# An antibody Fv against a basic, tyrosine-centred helix

The residue that gives this site its character is a tyrosine near the start of a helix. A proline sits just before it, a tryptophan just after, and then come three basic residues in a row. A binder here has to satisfy an aromatic ring and a dense patch of positive charge at once. The target is an RNA-binding protein, shown here perhaps as a single domain, and the binder is an antibody Fv.

Target sequence: MATLTLPLKSEYFEAIKQGEKREEFRLVTPYWRKRLEGRCYDSIELTCGYPKRDDLSRRLKRPWKGYRITTLTHPHFGDEPVQVYAINVEQ

Starting design, VH and VL: VH: EVQLVESGGGLVQPDGSLRLSCAVSGYSSSDDFIMNWIRQTPGKGLEWVASVLDSGFTFYNPSVKGRITISRDGSKNTFYLQMNSLRAEDTAVYYCAKESLIRDILAFDVWGQGTLVTVSS VL: DIQLTQSPSSLSASVGDRVTITCRASKSLIEDLLNGLNWYQQKPGRAPKLLIYAASNLQSGVPSRFSGSGSGTHFTLTISSLQPEDFATYYCQQFLLDPETFGQGTKVEIK

In silico complex, binder last:
Amino acid sequence: MATLTLPLKSEYFEAIKQGEKREEFRLVTPYWRKRLEGRCYDSIELTCGYPKRDDLSRRLKRPWKGYRITTLTHPHFGDEPVQVYAINVEQ
Amino acid sequence: EVQLVESGGGLVQPDGSLRLSCAVSGYSSSDDFIMNWIRQTPGKGLEWVASVLDSGFTFYNPSVKGRITISRDGSKNTFYLQMNSLRAEDTAVYYCAKESLIRDILAFDVWGQGTLVTVSS
Amino acid sequence: DIQLTQSPSSLSASVGDRVTITCRASKSLIEDLLNGLNWYQQKPGRAPKLLIYAASNLQSGVPSRFSGSGSGTHFTLTISSLQPEDFATYYCQQFLLDPETFGQGTKVEIK
């Protein structure tokens, strides 16, 4: 069974936990293309930073529901529109 | 320990075709890796050509799209590079290389010894 | 394509010397995903060998005299005390934008 693990900043982790954030974004890069395209996952694990393995309070496990590719502008990625994977992180 | 051995290189005429093979041994079934072809010329250096995942999904350098196909057999022990419509610029040593996903990092951690393809005028 | 330009193109050095090689990227490699640059060593007639991944991480089995640093557009590979087996060509390689690309190489020769 394959799990995709995504480390997050605490504010994004909490927003996902509270149901306020439904997608997690990653730039379209060789790494993410090869990690996401043509792969089958069963679940996704979201972490608050890089917790120790037994720190379950900083981990969320969700079903894998895929991704879409879209263009957005976000301060984290600069001022220009960028192409991203929008990974579904809903329960 | 993973070992890679290329074969199938040789002299070929322009517009000709050639199939390279990469034999893979010593991997664990739990390894998560990507197989690649990388070529090297004295003038242009190292150039990534193509990748194939365990799933059979493929990626190509735009410079070779439409002329080159990467594939694998069902056992994952042999990987191929089919090259068609060959040109002088395709003359190179062709390496197969294992690419590892290491904590959000891609790196070519195991390489074969290479096989020479020469496209004569 | 991201161009990686290495400096110098070649150098001559003696055993025991400290050697520094630079790699400059045509676009910033800054990303929340880490520094997307690797270093390889290639001896004549042989395939490249991974030395450093993600700018500063030493590959298993690589001697500790090799180190990497840098971020953004400027990266360095350092050999703290050159050994006879280190005479080779060194390449940087990036994996942040498609296609993955390599630098043109830096040849290190015995003086």

Residues are counted straight along each chain. The central tyrosine is target Y31, between P30 and W32, with R33, K34 and R35 following. Around them lie the strand residues P7, L8 and R26, and the loop residues K9, E37, G38, R39 and Y50.

The starting design meets the positive charge with acids: VH D32 pairs with R39, VH E99 and VL E100 with K34, VH D104 with R35, and VL D98 with R33. VH L101 and L106 lie against Y31.

Structures and binding effects alike are computed here; nothing has been measured. Each round is compared with the running best, the strongest predicted design up to that point.

## Round 1: VH D32→F / VH F57→L / VL D32→Y

Together these edits are expected to help, and all three enter the running best. VH D32 gives up its salt bridge with target R39, and F32 packs against that arginine instead. VH L57 keeps F57's contact with E37 but not the one with G38. VL D32 had a hydrogen bond to H76; Y32 packs against L8, K9, Y12 and R26, and its side chain hydrogen-bonds to the backbone of K9. The tyrosine's larger surface probably contributes, but the round cannot divide the credit.

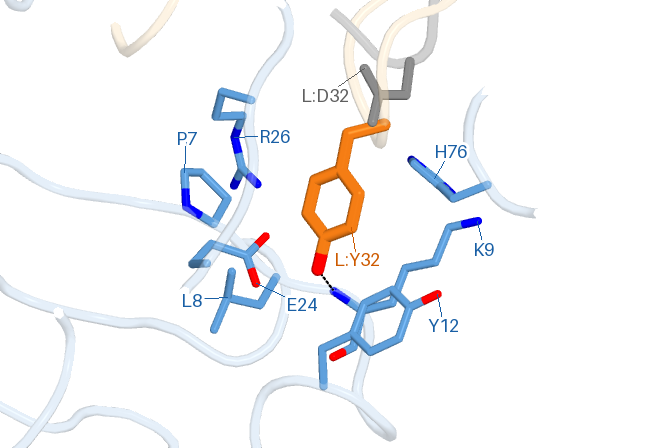
Close-up of VL D32→Y with target residues including L8, K9, Y12, R26 and H76; the old side chain is gray, the new one orange and the target blue. Here and below, any dashes link polar atoms that lie close in one sampled model; the text goes by what most predictions agree on, which may be fewer bonds.

## Round 2: VH L106→G

This edit is expected to hurt, so L106 stays. In the running best, VH L106 packs against target Y31 and K34. Glycine has no side chain to replace that greasy contact, which is the likely reason for the loss. The model does not settle on a reliable placement for the variant, so its new contacts can't be read.

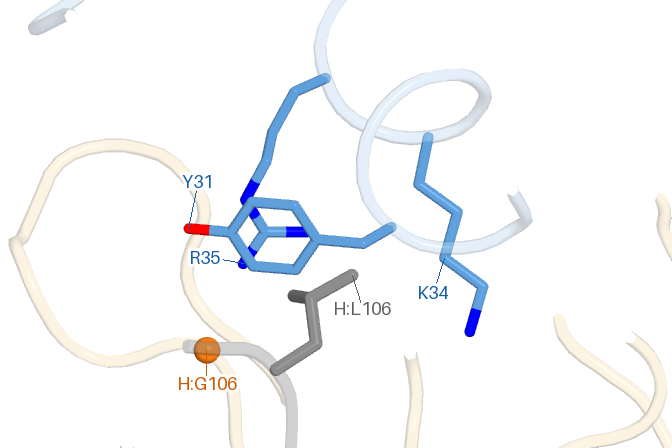
Close-up of VH L106→G with target residues Y31, K34 and R35.

## Round 3: VL D98→I

The modelled interaction gets much stronger, and I98 joins the running best. VL D98 packed against target P30 and formed a salt bridge with R33. I98 keeps the proline contact and drops the charge pair. Elsewhere, VH L57 moves its packing from E37 to R33, VH F59 gains K34, and VH E99 loses its contacts with K34. A plausible reading is that a greasy side chain suits P30 better than a charged one, by enough to outweigh the lost salt bridges.

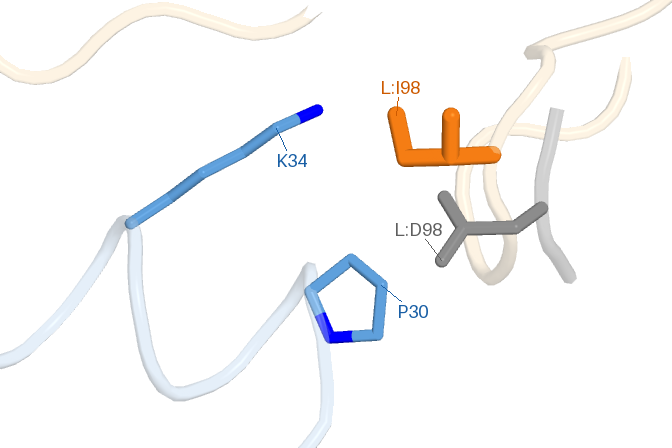
Close-up of VL D98→I with target residues P30 and K34, the old binder laid onto the new pose.

## Round 4: VH L57→I / VL E100→P

The pair is expected to hurt badly, and neither edit is kept. Before the change, VH L57 packs against target R33 and VL E100 holds a salt bridge with K34. Proline carries no charge, so that salt bridge cannot survive, which may explain part of the drop. The variant's own placement is too uncertain to show what I57 does, and the two effects can't be separated.

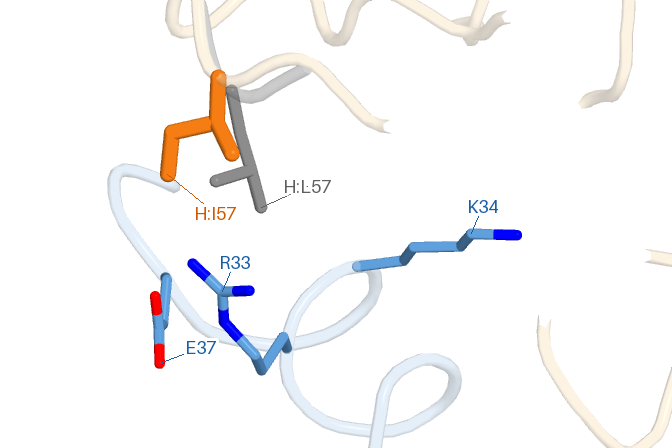
Close-up of VH L57→I with target residues R33, K34 and E37, the variant laid onto the earlier design's pose.

## Round 5: VH F59→Q

The modelled interaction gets weaker, and F59 remains. This phenylalanine spans target P30, R33 and K34; Q59 touches only K34. VH E99 regains a salt bridge with K34, yet the prediction still falls. Glutamine is polar and lacks the aromatic ring, so it probably covers this stretch of helix less well.

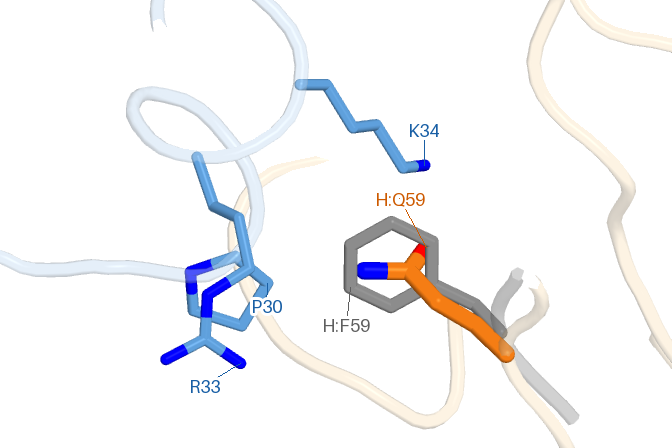
Close-up of VH F59→Q with target residues P30, R33 and K34.

## Round 6: VH R103→D

A large predicted loss follows, and the arginine stays. VH R103 packs against target Y50, while D103 has no lasting contact with the target. The damage spreads: neighbouring VH D104 loses both its hydrogen bond to Y50 and its packing there, and VL Y32 lets go of K9. Losing the arginine's hold on Y50 is likely part of the cost.

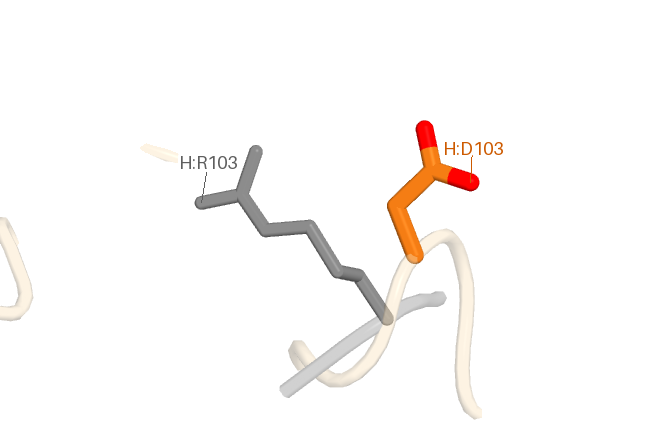
Close-up of VH R103→D, the old binder laid onto the new pose, with no target residue near enough to be drawn.

## Round 7: VH D104→W / VL F95→R

Together these edits are expected to hurt severely, and the running best is unchanged. VH D104 had been doing several jobs: a hydrogen bond from its backbone to target Y31, another hydrogen bond to Y50, and packing against Y50. VL F95 packs against Y31. R95 would bring positive charge towards an already basic helix, a likely handicap. No dependable pose emerges, so the share owed to each edit stays unknown.

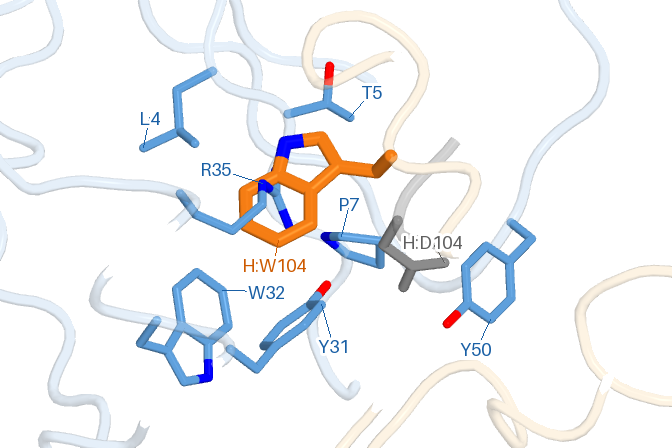
Close-up of VH D104→W with target residues including Y31, R35 and Y50, the variant laid onto the earlier design's pose.

## Round 8: VH F32→N / VH L101→Y / VL L34→Q

The modelled interaction becomes much weaker, and all three edits are dropped. VH F32 packs against target R39 and VH L101 against R35, while VL L34 makes only marginal contact with Y31 and Y50. Asparagine is smaller than phenylalanine and has no ring, so it probably covers R39 less well. The variant's interface can't be trusted in detail, and the blame can't be assigned.

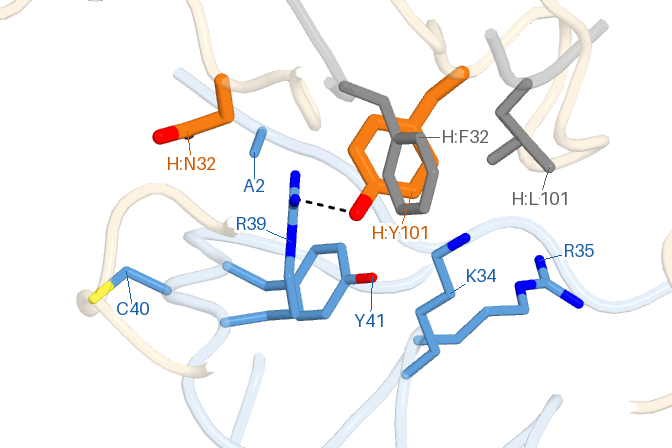
Close-up of VH L101→Y and VH F32→N with target residues including K34, R35 and R39.

## Round 9: VH I34→V / VH R103→K / VL F95→Y

This combination is expected to hurt a great deal, and none of it is carried forward. VH V34 loses I34's packing on target K34, perhaps because valine is smaller. K103 loses the contact with Y50, whereas VL Y95 still packs against Y31. There are gains: VH E99 pairs with K34, VH D104 pairs with R35, and the backbone of VL L33 hydrogen-bonds to Y50. Against them, D104 loses its hydrogen bond and packing at Y50, and VL L33 leaves K9. The new salt bridges do not make up the difference.

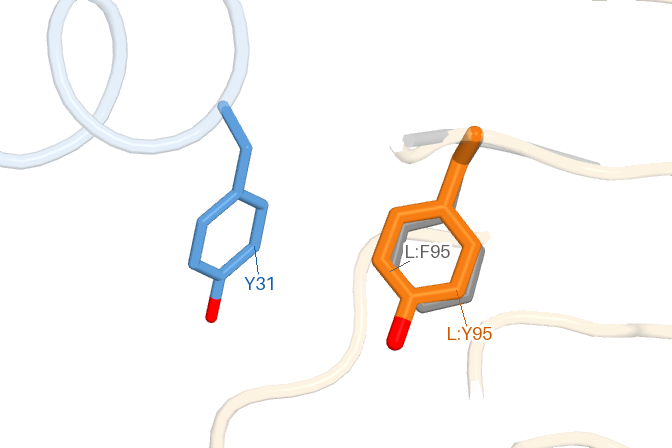
Close-up of VL F95→Y with target residue Y31.

## Round 10: VH L57→M / VL Y32→L

The prediction drops sharply, and both original residues stay. VH L57 packs against target R33. VL Y32 packs against L8, K9 and R26, and its side chain hydrogen-bonds to the backbone of K9. Leucine has no polar group with which to make that bond, a probable part of the cost. With no reliable pose for the double variant, M57 can't be judged separately.

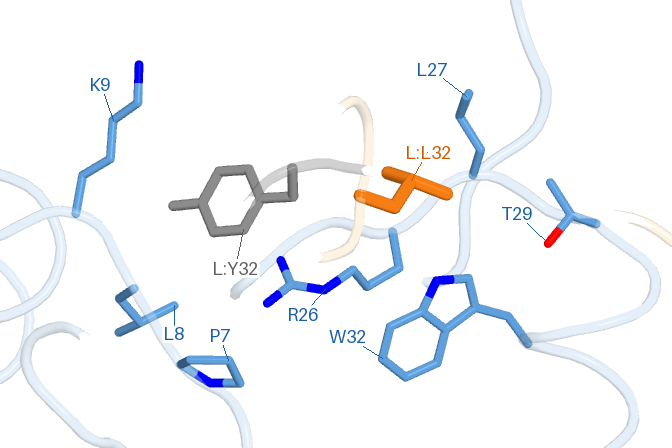
Close-up of VL Y32→L with target residues including L8, K9 and R26.

## Round 11: VH S100→A / VH I105→A

The modelled interaction gets much stronger, and both alanines enter the running best. Neither position has a lasting contact with the target before or after. The recorded changes lie elsewhere: VH L106 now packs against target K34 as well as Y31, and VL L34 packs against Y31. These modest gains don't clearly explain so large an effect, and the two alanines were not tried apart.

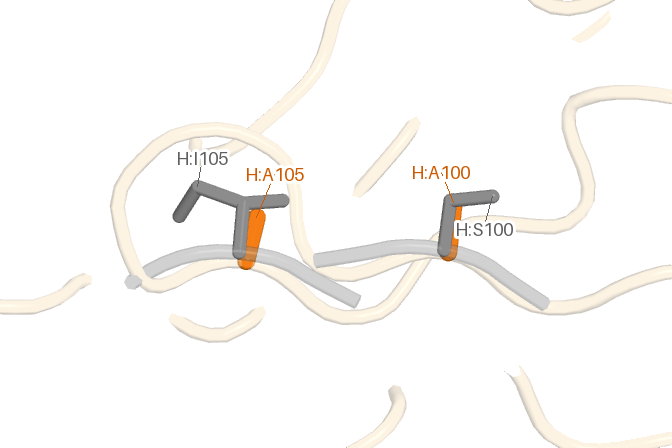
Close-up of VH S100→A and VH I105→A, with no target residue near enough to be drawn.

## Round 12: VH S55→Y / VH R103→L / VH L106→Q

The trio is expected to hurt badly and is set aside. In the running best, VH S55 packs against target G38, R103 against Y50, and L106 against Y31 and K34. Glutamine puts a polar side chain where L106 offered a greasy one, a likely weakness. The variant's contacts are not resolved with any confidence, so Y55 and L103 can't be assessed individually.

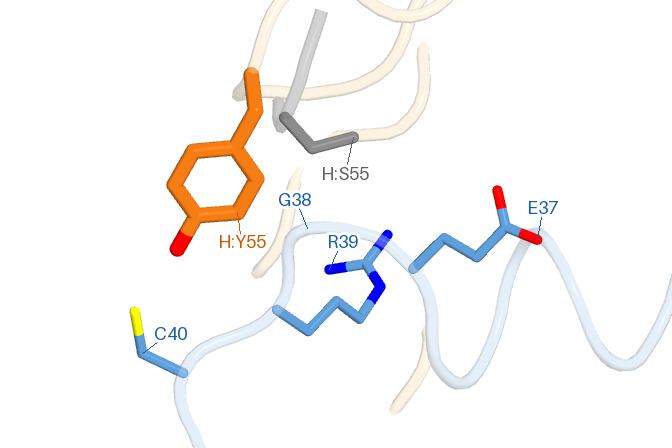
Close-up of VH S55→Y with target residues E37, G38, R39 and C40, the variant laid onto the earlier design's pose.

## Round 13: VH R103→K

On its own, this edit is expected to hurt, and R103 is retained. The arginine's packing on target Y50 disappears, and K103 finds no stable partner. Lysine is also positively charged, so charge alone is probably not what makes arginine useful here.

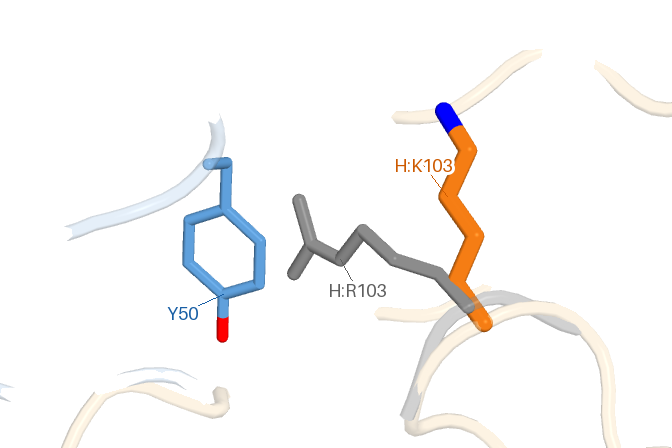
Close-up of VH R103→K with target residue Y50.

## Round 14: VH D104→Y

The modelled interaction gets weaker, and the aspartate stays. Y104 is not short of contacts: it packs against target T5, P7 and Y50, and the hydrogen bond from its backbone to Y31 survives. What goes is D104's hydrogen bond to Y50, along with VH R103's packing on Y50 and VL E31's packing on Y31. The small acid probably suits this spot better than a large ring, despite the ring's extra reach.

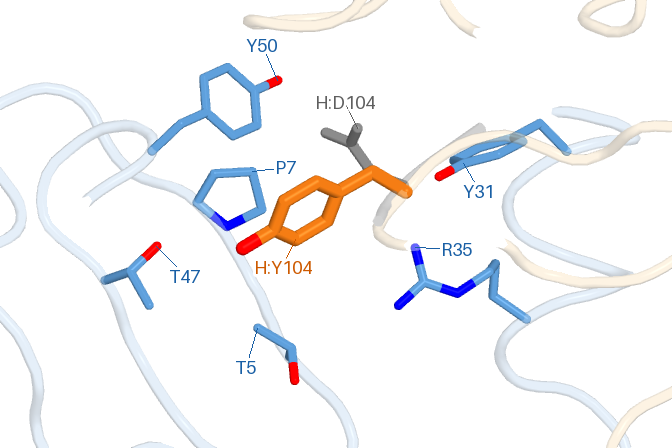
Close-up of VH D104→Y with target residues including T5, P7, Y31 and Y50.

## Round 15: VH L53→Y / VH D104→K / VL E31→I

These edits together are expected to hurt severely, and the running best stands. VH L53 packs against target K34, and VH D104 serves Y31 and Y50 as before. VL E31 packs against Y31 and W32 and hydrogen-bonds to W32. Isoleucine's side chain is purely hydrocarbon and can't make that bond, which may account for some of the loss. The new pose is too unsure to say more.

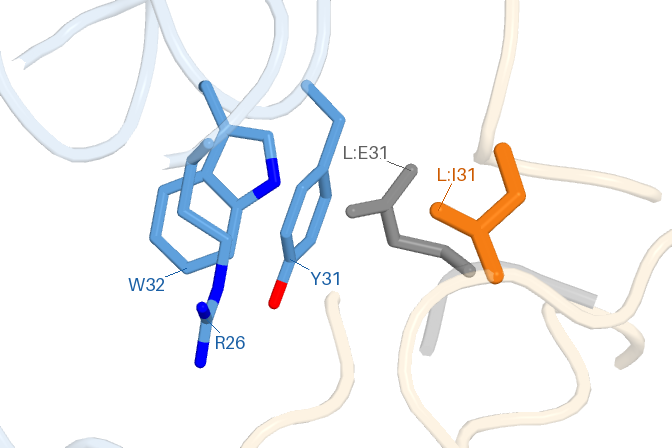
Close-up of VL E31→I with target residues R26, Y31 and W32, the variant laid onto the earlier design's pose.

## Round 16: VH L57→W / VH L101→D / VL E31→F

A large predicted loss results, and none of the three is kept. VH W57 only grazes target R33, E37 and G38, where L57 packed against R33. D101 exchanges packing on R35 for a salt bridge with it. VL F31 packs against T29, Y31 and W32 but loses the hydrogen bond to W32, since phenylalanine has no polar group; that may be one cost. VH E99 also pairs with K34, and VH D104 touches P7. Added contacts and salt bridges do not rescue the combination.

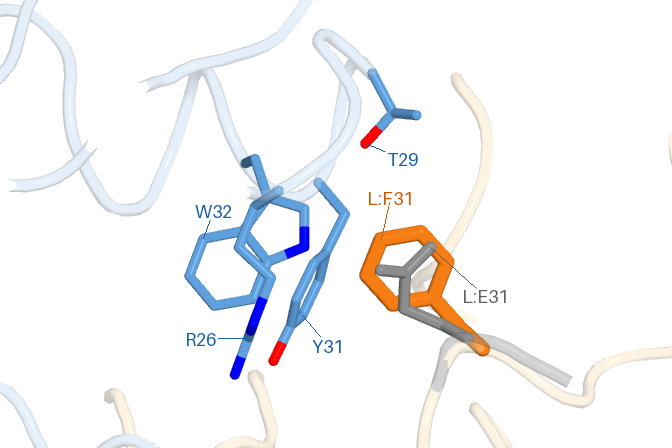
Close-up of VL E31→F with target residues R26, T29, Y31 and W32.

## Round 17: VH I34→V / VL Y32→V / VL L96→V

The modelled interaction becomes far weaker, and the edits are rejected. The whole pose shifts. VH V34 loses target K34, VL V32 retains only R26, and V96 swaps L96's packing on Y31 for a faint touch on T29. VL E31 loses its packing on Y31 and W32, and VL L33 loses K9. All three replacements are smaller, so the binder probably fills the site less well, though no single edit can be blamed.

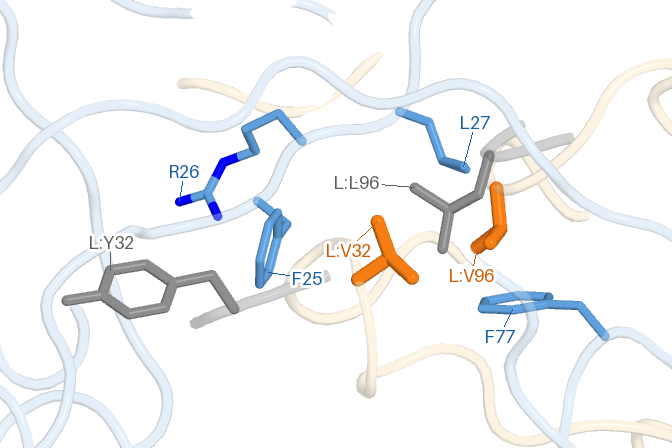
Close-up of VL Y32→V and VL L96→V with target residues F25, R26, L27 and F77, the old binder laid onto the new pose.

## The overall best

The strongest predicted design is the one reached in round 11. It differs from the start by VH D32→F / F57→L / S100→A / I105→A and VL D32→Y / D98→I, and its modelled interaction is much stronger than the starting design's.

Final design, VH and VL: VH: EVQLVESGGGLVQPDGSLRLSCAVSGYSSSDFFIMNWIRQTPGKGLEWVASVLDSGLTFYNPSVKGRITISRDGSKNTFYLQMNSLRAEDTAVYYCAKEALIRDALAFDVWGQGTLVTVSS VL: DIQLTQSPSSLSASVGDRVTITCRASKSLIEYLLNGLNWYQQKPGRAPKLLIYAASNLQSGVPSRFSGSGSGTHFTLTISSLQPEDFATYYCQQFLLIPETFGQGTKVEIK

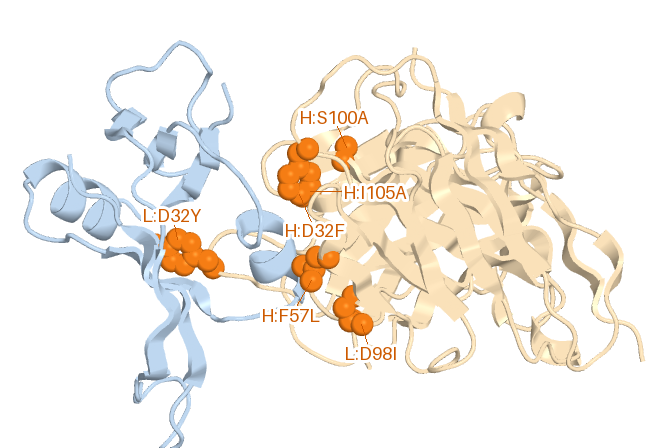
The whole final complex, with the target pale blue, the binder pale orange, and the side chains that differ from the start shown as orange spheres.

## What this target wants from a binder

The predictions favor a greasy and aromatic surface over the helix, with a few well-placed polar contacts. The clearest single-edit lessons are at four VH positions and one in VL. VH F59 should stay aromatic to span P30, R33 and K34. VH L106 should stay greasy against Y31 and K34. VH R103 should stay arginine beside Y50, as even lysine is expected to hurt. VH D104 should stay a small acid that serves both Y31 and Y50. VL 98 favors isoleucine over aspartate beside P30.

Other preferences are less certain because the edits came together. VL Y32, with its ring and its hydrogen bond to the backbone of K9, appears in every improved design, and both greasy replacements fall in losing combinations. VL E31 seems useful for pairing polarity with packing at W32. VH F32 on R39, VH L57 on R33, VH I34 on K34, and VL F95 and L96 on Y31 are also sensible to keep, as is VL E100 for its salt bridge with K34. The alanines at VH 100 and 105 are favored as a pair, for reasons the contacts leave open.

The main thing to avoid is chasing charge for its own sake. The helix is strongly basic, yet salt bridges are lost in improved designs and gained in weaker ones. Trimming side chains that fill the site, or putting polar groups where greasy ones pack, is also a poor bet in these predictions.